Antibody substitutions against the nitrogen regulatory protein P-II

An arginine flanked by aspartates, at the start of a helix, marked the binding site on this target, the nitrogen regulatory protein P-II from Bacillota. All structures and binding effects described here were inferred by computation, and none was observed experimentally.

Target sequence: MNALFLILNETEALNSILEDFVEVGVHGATIIDSQGMGAALTMGDVPIFGGLMRVMHDNNRPYNKVIFTVIKDDRVLDAAVEVVNRHLGDMSKPGVGLMFSVPVNNVWGWTAPVNDD

Starting antibody Fv: VH: EVQLVESGGDLVKPGGSLKLSCAASGFTISEDVMSWVRQTPDKRLEWVATIYAQTGSIYYPDTVKGRFTISRDNAKNTLYLQMSSLKSEDTAMYYCTRAEKISKYLPDAMDYWGQGTSVTVSS VL: NIMMTQSPSSLAVSAGEKVTMNCKSSQSLLNSYNQKNYLAWYQQKPGQSPKLLIYWASNRYSGVPDRFTGSGSGTDFTLTISSVQTEDLAVYYCHQDYKLDSQTFGGGTKLEIK

Computed backbone of the complex, before any changes:
Amino acid sequence: MNALFLILNETEALNSILEDFVEVGVHGATIIDSQGMGAALTMGDVPIFGGLMRVMHDNNRPYNKVIFTVIKDDRVLDAAVEVVNRHLGDMSKPGVGLMFSVPVNNVWGWTAPVNDD
Amino acid sequence: EVQLVESGGDLVKPGGSLKLSCAASGFTISEDVMSWVRQTPDKRLEWVATIYAQTGSIYYPDTVKGRFTISRDNAKNTLYLQMSSLKSEDTAMYYCTRAEKISKYLPDAMDYWGQGTSVTVSS
Amino acid sequence: NIMMTQSPSSLAVSAGEKVTMNCKSSQSLLNSYNQKNYLAWYQQKPGQSPKLLIYWASNRYSGVPDRFTGSGSGTDFTLTISSVQTEDLAVYYCHQDYKLDSQTFGGGTKLEIK
């Protein structure tokens, strides 16, 4: 089984990607607000409260999202990668994002649930 | 139109090797799930190998694992099956198959099959 | 491995008759994470390659006549031809790909037209 990681700079695509993930059988994912090294270096200091508001104001989109999910079935993994590619296009272009998978040997605690809504 | 043309089938001795090719046209093989399926002389269908579109993940049944290798050349739009340590039970018609995403993203059943190439393994 | 058993092995009917053939799997083919049955039906006419009829147990592939109906879920599946035509002479195979490393076909049902 694998963990799929998506570093998403085009955050307006987030909801559409998550909806299609559910369609292909990715029923859970973790979303983390994040910042790339390039954005952090160009901002200089990151003050506590007031500086955070100024950073968001001065850089139209200084933050990105990291989405990750553990996928047991490689058929679902293949489809999830296609979901991302169809929404984001050529990911090698600057500013789009990055996606990679990592082998997962063991999972303890949480497992991918069946959607029983 | 969509075409899958298999070639490279031959008569070989047990323990021999053979490489099958499947030339695809009318679609891009890297965008679809590609498989090899064989039909034995008694008309039974047996799955042989699958390669996934986006991840390139590869699957084999235990009967051929370690002896057969599926691969593709995206520049030539061609699928391959490298067979080694051939046995008499590998005698079959070998089909190249495609599973298009009939749903938006999920690969479905094999919707297109080539005409097949014949492999005979006998002494 | 998931065993696929088809019945009957052969049958003969007159044109216009209804035909029902069965496929039984040794394990459920219903995938709990996407709610699909990973069961397909293929038609192989004499001298031809197999052709897809039904995917996900009940969905007709594009261009398949509506006289072909797939039904069932879990372990028991049925292909029905509501009014057999002479061009329906073929062997019909069911197929499962629930497990990625153990895809299997049924032994086939040969349909003949009297």

Numbering runs sequentially along each chain. Antibody residues are labeled heavy-chain or light-chain, and all others belong to the target.

In the starting model, Arg75 formed a salt bridge with light-chain Asp97. The heavy-chain CDR-H2 loop lay along Asp74 and Asp78, while CDR-H3 reached Asp20, Val24 and Glu82. Each step was compared with the parent sequence, meaning the best design up to that point.

1. Heavy-chain Lys104 to Arg with light-chain Leu100 to Asp was predicted to be tolerated, and the parent sequence stayed. The arginine made salt bridges to Asp20 and Glu23, where lysine had made little contact, but approached the positive Arg86. The aspartate traded leucine's packing against Arg75 for a backbone hydrogen bond with Asp74, while sitting close to the negative charges of Asp73 and Asp74. Attraction and repulsion may have canceled.

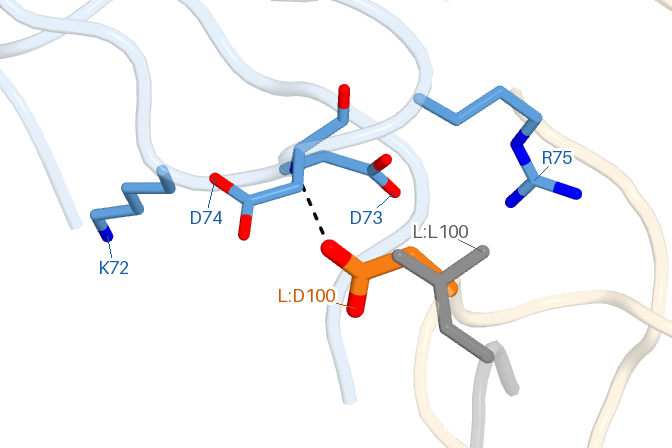
Light-chain Leu100 to Asp near Asp73, Asp74 and Arg75, with the old side chain gray, the new one orange and target residues blue. These views use one predicted model apiece and draw its polar contacts as dashes; the text counts only contacts that most of the models share.

2. Heavy-chain Val33 to Thr and Leu106 to Asn, with light-chain Asp97 to Ser, were computed to be unfavorable and were dropped. The variant could not be placed reliably. The valine had only grazed Asp78, but the leucine had covered Val24 and Ala79, a nonpolar patch less suited to asparagine. Serine could not supply the salt bridge to Arg75. Either loss might have mattered.

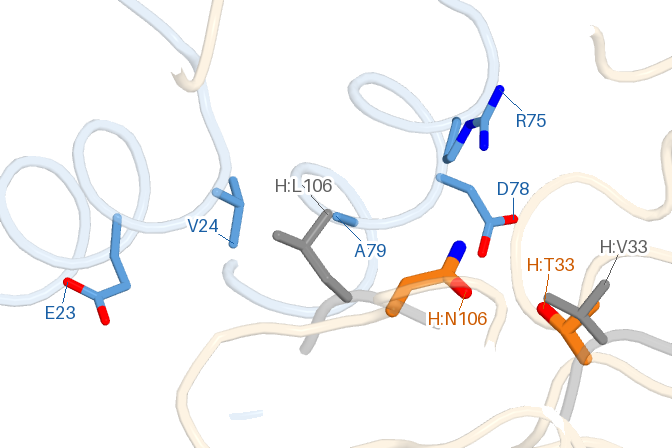
Heavy-chain Leu106 to Asn and Val33 to Thr, with Val24, Asp78 and Ala79.

3. Heavy-chain Ala53 to His and Tyr105 to Arg, plus light-chain Tyr33 to His, were predicted to be severely damaging and were discarded. No dependable complex emerged. The alanine and light-chain tyrosine had made backbone hydrogen bonds to Asp78 and His27, respectively. The heavy-chain tyrosine had lain across Val24, Val83 and Arg86, where an arginine might meet charge repulsion, although no substitution was tested alone.

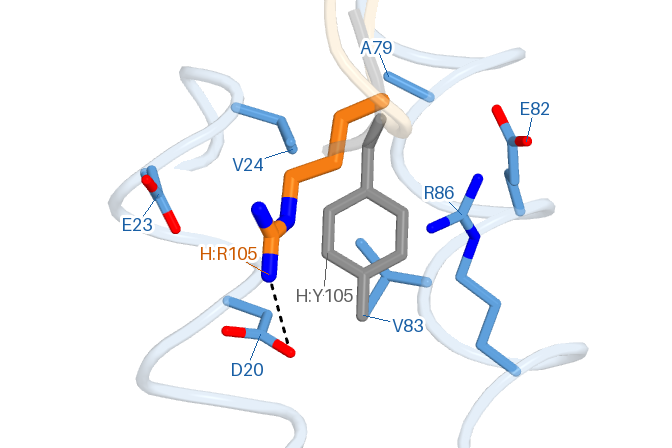
Heavy-chain Tyr105 to Arg, with Asp20, Val24, Val83 and Arg86.

4. Heavy-chain Ile58 to Thr and Ile102 to Leu, with light-chain Gln35 to Lys, were computed to be strongly unfavorable, leaving the parent sequence in place. The binding arrangement became uncertain. Neither isoleucine had touched the target consistently, and the glutamine had only brushed Val114, so the contacts did not explain the result.

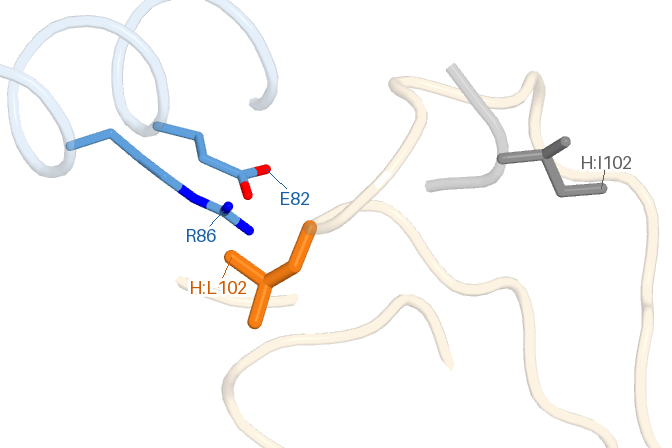
Heavy-chain Ile102 to Leu near Glu82 and Arg86, with the variant overlaid on the earlier design's pose.

5. For heavy-chain Tyr52 to Ser and Thr55 to Ile, the prediction was again severely damaging, and neither was kept. The model gave no trustworthy placement. The tyrosine had rested against Arg75 and Asp78, and the threonine had hydrogen-bonded to Asp78. Removing both a broad ring and the threonine hydroxyl plausibly undermined the hold on that aspartate.

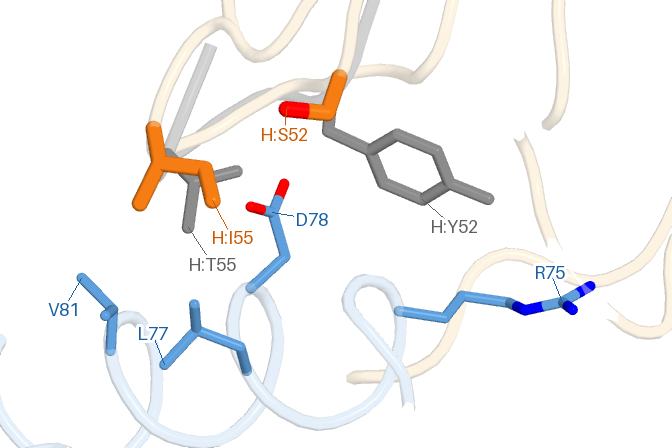
Heavy-chain Thr55 to Ile and Tyr52 to Ser, with Arg75, Leu77 and Asp78.

6. Heavy-chain Ser57 to Arg, with light-chain Tyr33 to Asp and Gln35 to Leu, was predicted to be advantageous and gave a new parent sequence. Serine had scarcely reached Asp74, whereas the long, positive arginine formed a salt bridge with it and a hydrogen bond with Asn2. Light-chain position 33 lost its backbone hydrogen bond to His27, and position 35 remained marginal. Elsewhere, heavy-chain Lys104 paired with Asp20 and heavy-chain Ala53 lost its bond to Asp78. The arginine seemed the likeliest contributor, but was not isolated.

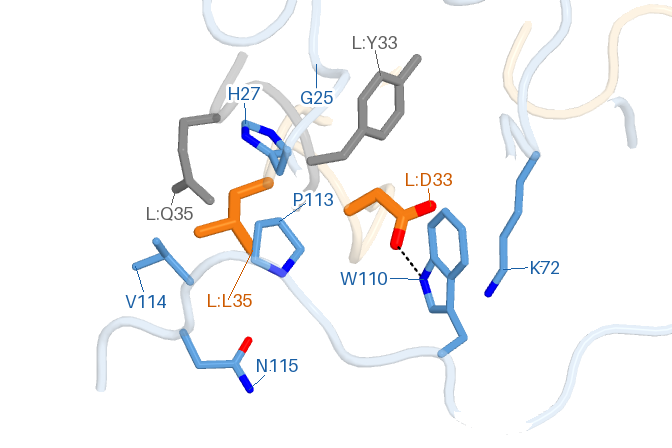
Light-chain Tyr33 to Asp and Gln35 to Leu, with His27, Lys72, Val114 and Asn115.

7. Heavy-chain Tyr105 to Glu and Leu106 to Ile, with light-chain Tyr38 to Phe, were computed to be neutral and were not adopted. The glutamate gave up the tyrosine's broad contact and only skimmed Glu23. The isoleucine met Arg75 instead of Val24, and the phenylalanine preserved the ring contact with Arg75. Gains elsewhere, including a salt bridge between light-chain Asp33 and Lys72, may have compensated.

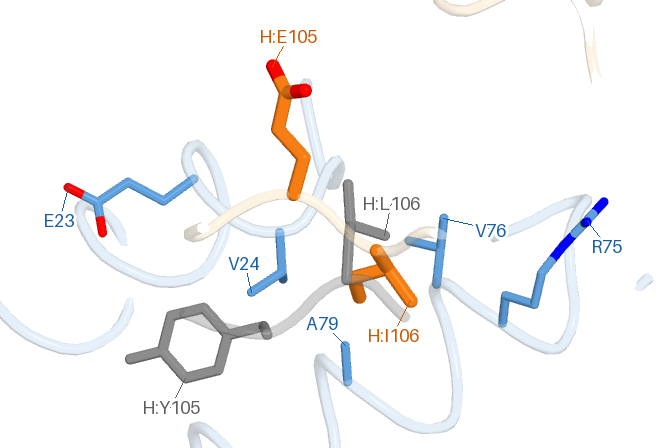
Heavy-chain Tyr105 to Glu and Leu106 to Ile near Glu23, Val24 and Arg75, with the old binder overlaid on the new pose.

8. Heavy-chain Tyr59 to His and light-chain Asn31 to His were computed to be favorable, and both entered the parent sequence. The heavy-chain histidine, a smaller polar ring, preserved the hydrogen bond and packing with Asp74. The light-chain histidine lost asparagine's hydrogen bond to Asp73. The benefit may have been indirect, since heavy-chain Ala53 regained its bond to Asp78, heavy-chain Arg57 reached Leu77, and light-chain Tyr98 settled against Asn115.

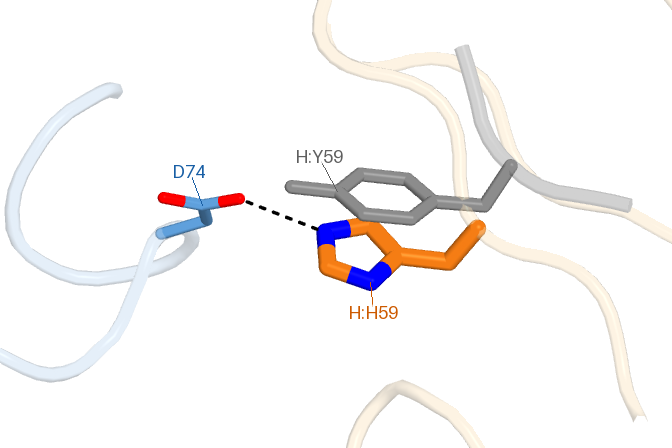
Heavy-chain Tyr59 to His beside Asp74.

9. Three light-chain substitutions, Asn34 to Leu, Tyr38 to Met and Tyr98 to Glu, were predicted to be advantageous and were carried forward. Unlike the asparagine, the leucine lay against Arg75 and Val76, whose hydrocarbon portions suit a nonpolar neighbor. The methionine touched Arg75 less than tyrosine had, and the glutamate kept the backbone hydrogen bond to Arg75 but released Asn115. The leucine's new packing may have outweighed these losses.

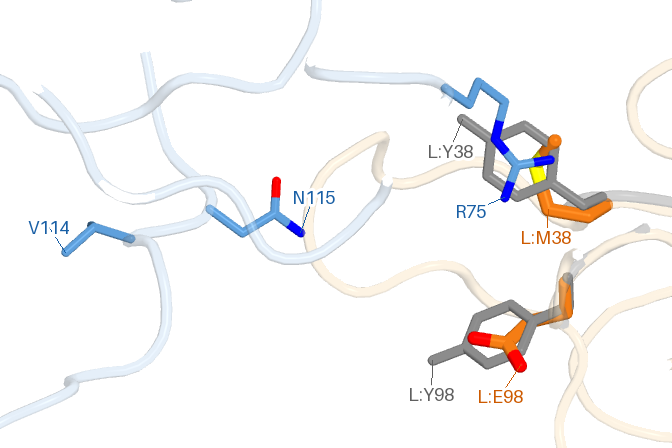
Light-chain Tyr98 to Glu and Tyr38 to Met, with Arg75, Val114 and Asn115.

10. Heavy-chain Ser103 to Ala with light-chain Gln103 to Glu was predicted to be tolerated, without displacing the parent sequence. Neither position engaged the target steadily, before or after. Nearby, heavy-chain Lys104 exchanged a backbone hydrogen bond with Arg86 for a salt bridge with Asp20.

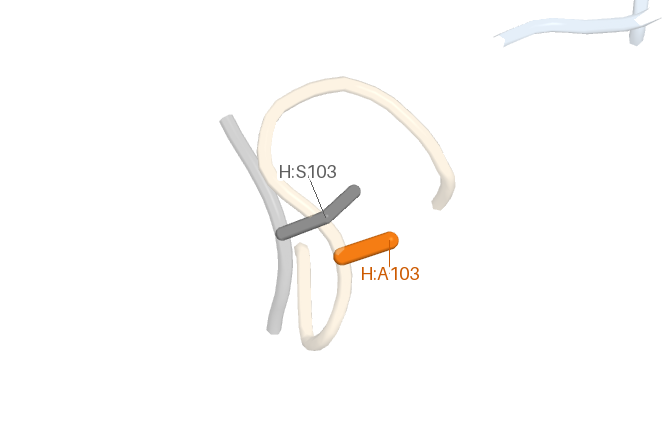
Heavy-chain Ser103 to Ala, with no target residue close enough to draw.

11. Computation rated heavy-chain Thr55 to Trp and Tyr105 to Phe unfavorable, and the pair was set aside. The bulky tryptophan reached Leu4, Met99 and Phe100 but gave up threonine's hydrogen bonds to Asp78. The phenylalanine kept tyrosine's packing but, lacking a hydroxyl, lost the bond to Asp20. Added nonpolar contact apparently did not repay the lost polar interactions.

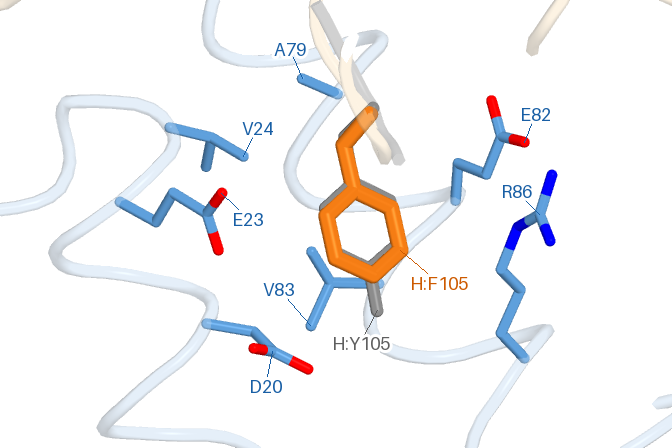
Heavy-chain Tyr105 to Phe, with Asp20, Val24, Glu82, Val83 and Arg86.

12. Heavy-chain Ala109 to Gly, with light-chain Leu34 to Asn and Glu98 to Leu, was predicted to be damaging and was not retained. Restoring asparagine removed the packing against Arg75 and Val76. Light-chain position 98 kept its backbone hydrogen bond, and heavy-chain position 109 still lacked steady contact. This supported a role for light-chain Leu34, though losing the glutamate's charge near Arg75 could also have contributed.

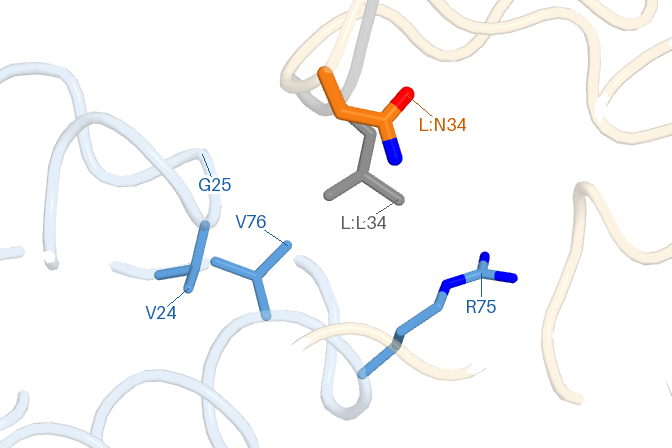
Light-chain Leu34 to Asn, with Val24, Arg75 and Val76.

13. Heavy-chain Ile102 to Leu and Ala109 to Gly, with light-chain Gln103 to Glu, were computed to be neutral, so the parent sequence stood. None of these positions had lasting target contact in either form. The result suggested that the two heavy-chain substitutions were not the main causes of the setbacks in steps 4 and 12.

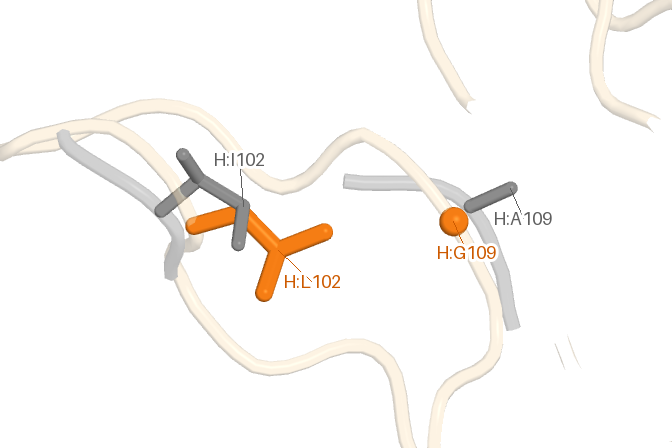
Heavy-chain Ile102 to Leu and Ala109 to Gly, with no target residue near enough to show.

14. Heavy-chain Thr55 to Lys and Lys101 to His, with light-chain Asp33 to Leu, were computed to be highly unfavorable and were rejected. No reliable complex was obtained. The threonine had bonded to Asp78, the lysine had formed a salt bridge with Glu82, and the aspartate had contacted Gly25 and His27. A mostly uncharged histidine would replace that salt bridge poorly, but the three effects could not be separated.

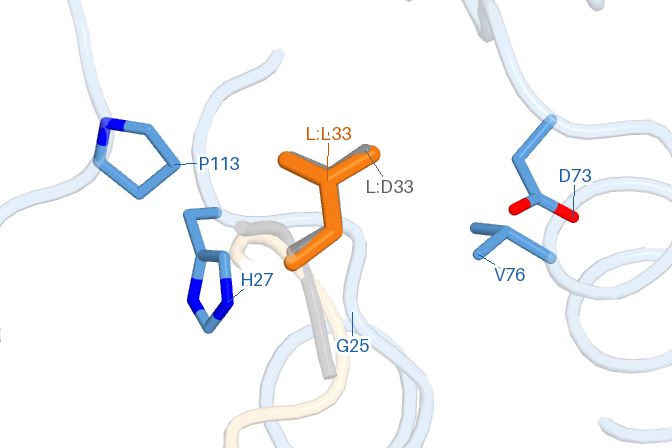
Light-chain Asp33 to Leu, with Gly25, His27 and Pro113.

The best design came from step 9 and was predicted to be far more favorable than the start, with a confidently modeled interface. It carried heavy-chain Arg57 and His59, and light-chain His31, Asp33, Leu34, Leu35, Met38 and Glu98.

Final antibody Fv: VH: EVQLVESGGDLVKPGGSLKLSCAASGFTISEDVMSWVRQTPDKRLEWVATIYAQTGRIHYPDTVKGRFTISRDNAKNTLYLQMSSLKSEDTAMYYCTRAEKISKYLPDAMDYWGQGTSVTVSS VL: NIMMTQSPSSLAVSAGEKVTMNCKSSQSLLHSDLLKNMLAWYQQKPGQSPKLLIYWASNRYSGVPDRFTGSGSGTDFTLTISSVQTEDLAVYYCHQDEKLDSQTFGGGTKLEIK

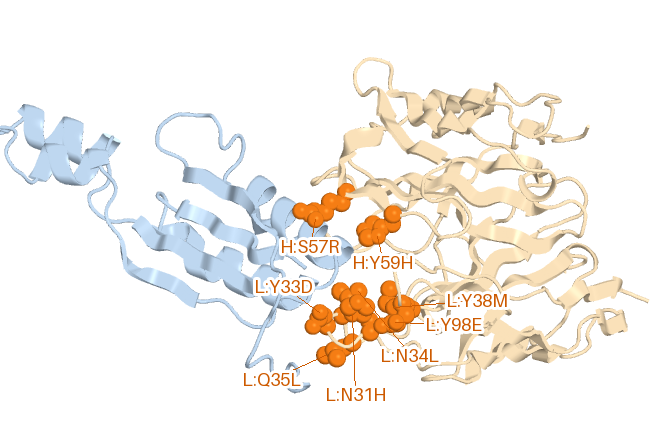
The final complex, with the target pale blue, the antibody pale orange and side chains that differ from the start as orange spheres.

Overall, the predictions favored surrounding Arg75 with an acidic partner, light-chain Asp97, and nonpolar side chains, light-chain Leu34 and Leu100. The target's acidic residues were suited by positive or hydrogen-bonding partners: heavy-chain Arg57 and His59 at Asp74, heavy-chain Lys101 at Glu82, and light-chain His31 at Asp73. At Asp78 they favored the ring of heavy-chain Tyr52 and the small hydroxyl-bearing heavy-chain Thr55, whose larger replacements all appeared in unfavorable steps. Heavy-chain Tyr105 and Leu106 covered the surface around Val24, although one combination replacing both was tolerated.

The predictions argued against trading hydrogen bonds to Asp78 for bulk, removing the charged partners of Arg75 or Glu82, and making the contacts at Val24 or Val76 polar at heavy-chain position 106 or light-chain position 34. Because substitutions always came in groups, these preferences remained inferences.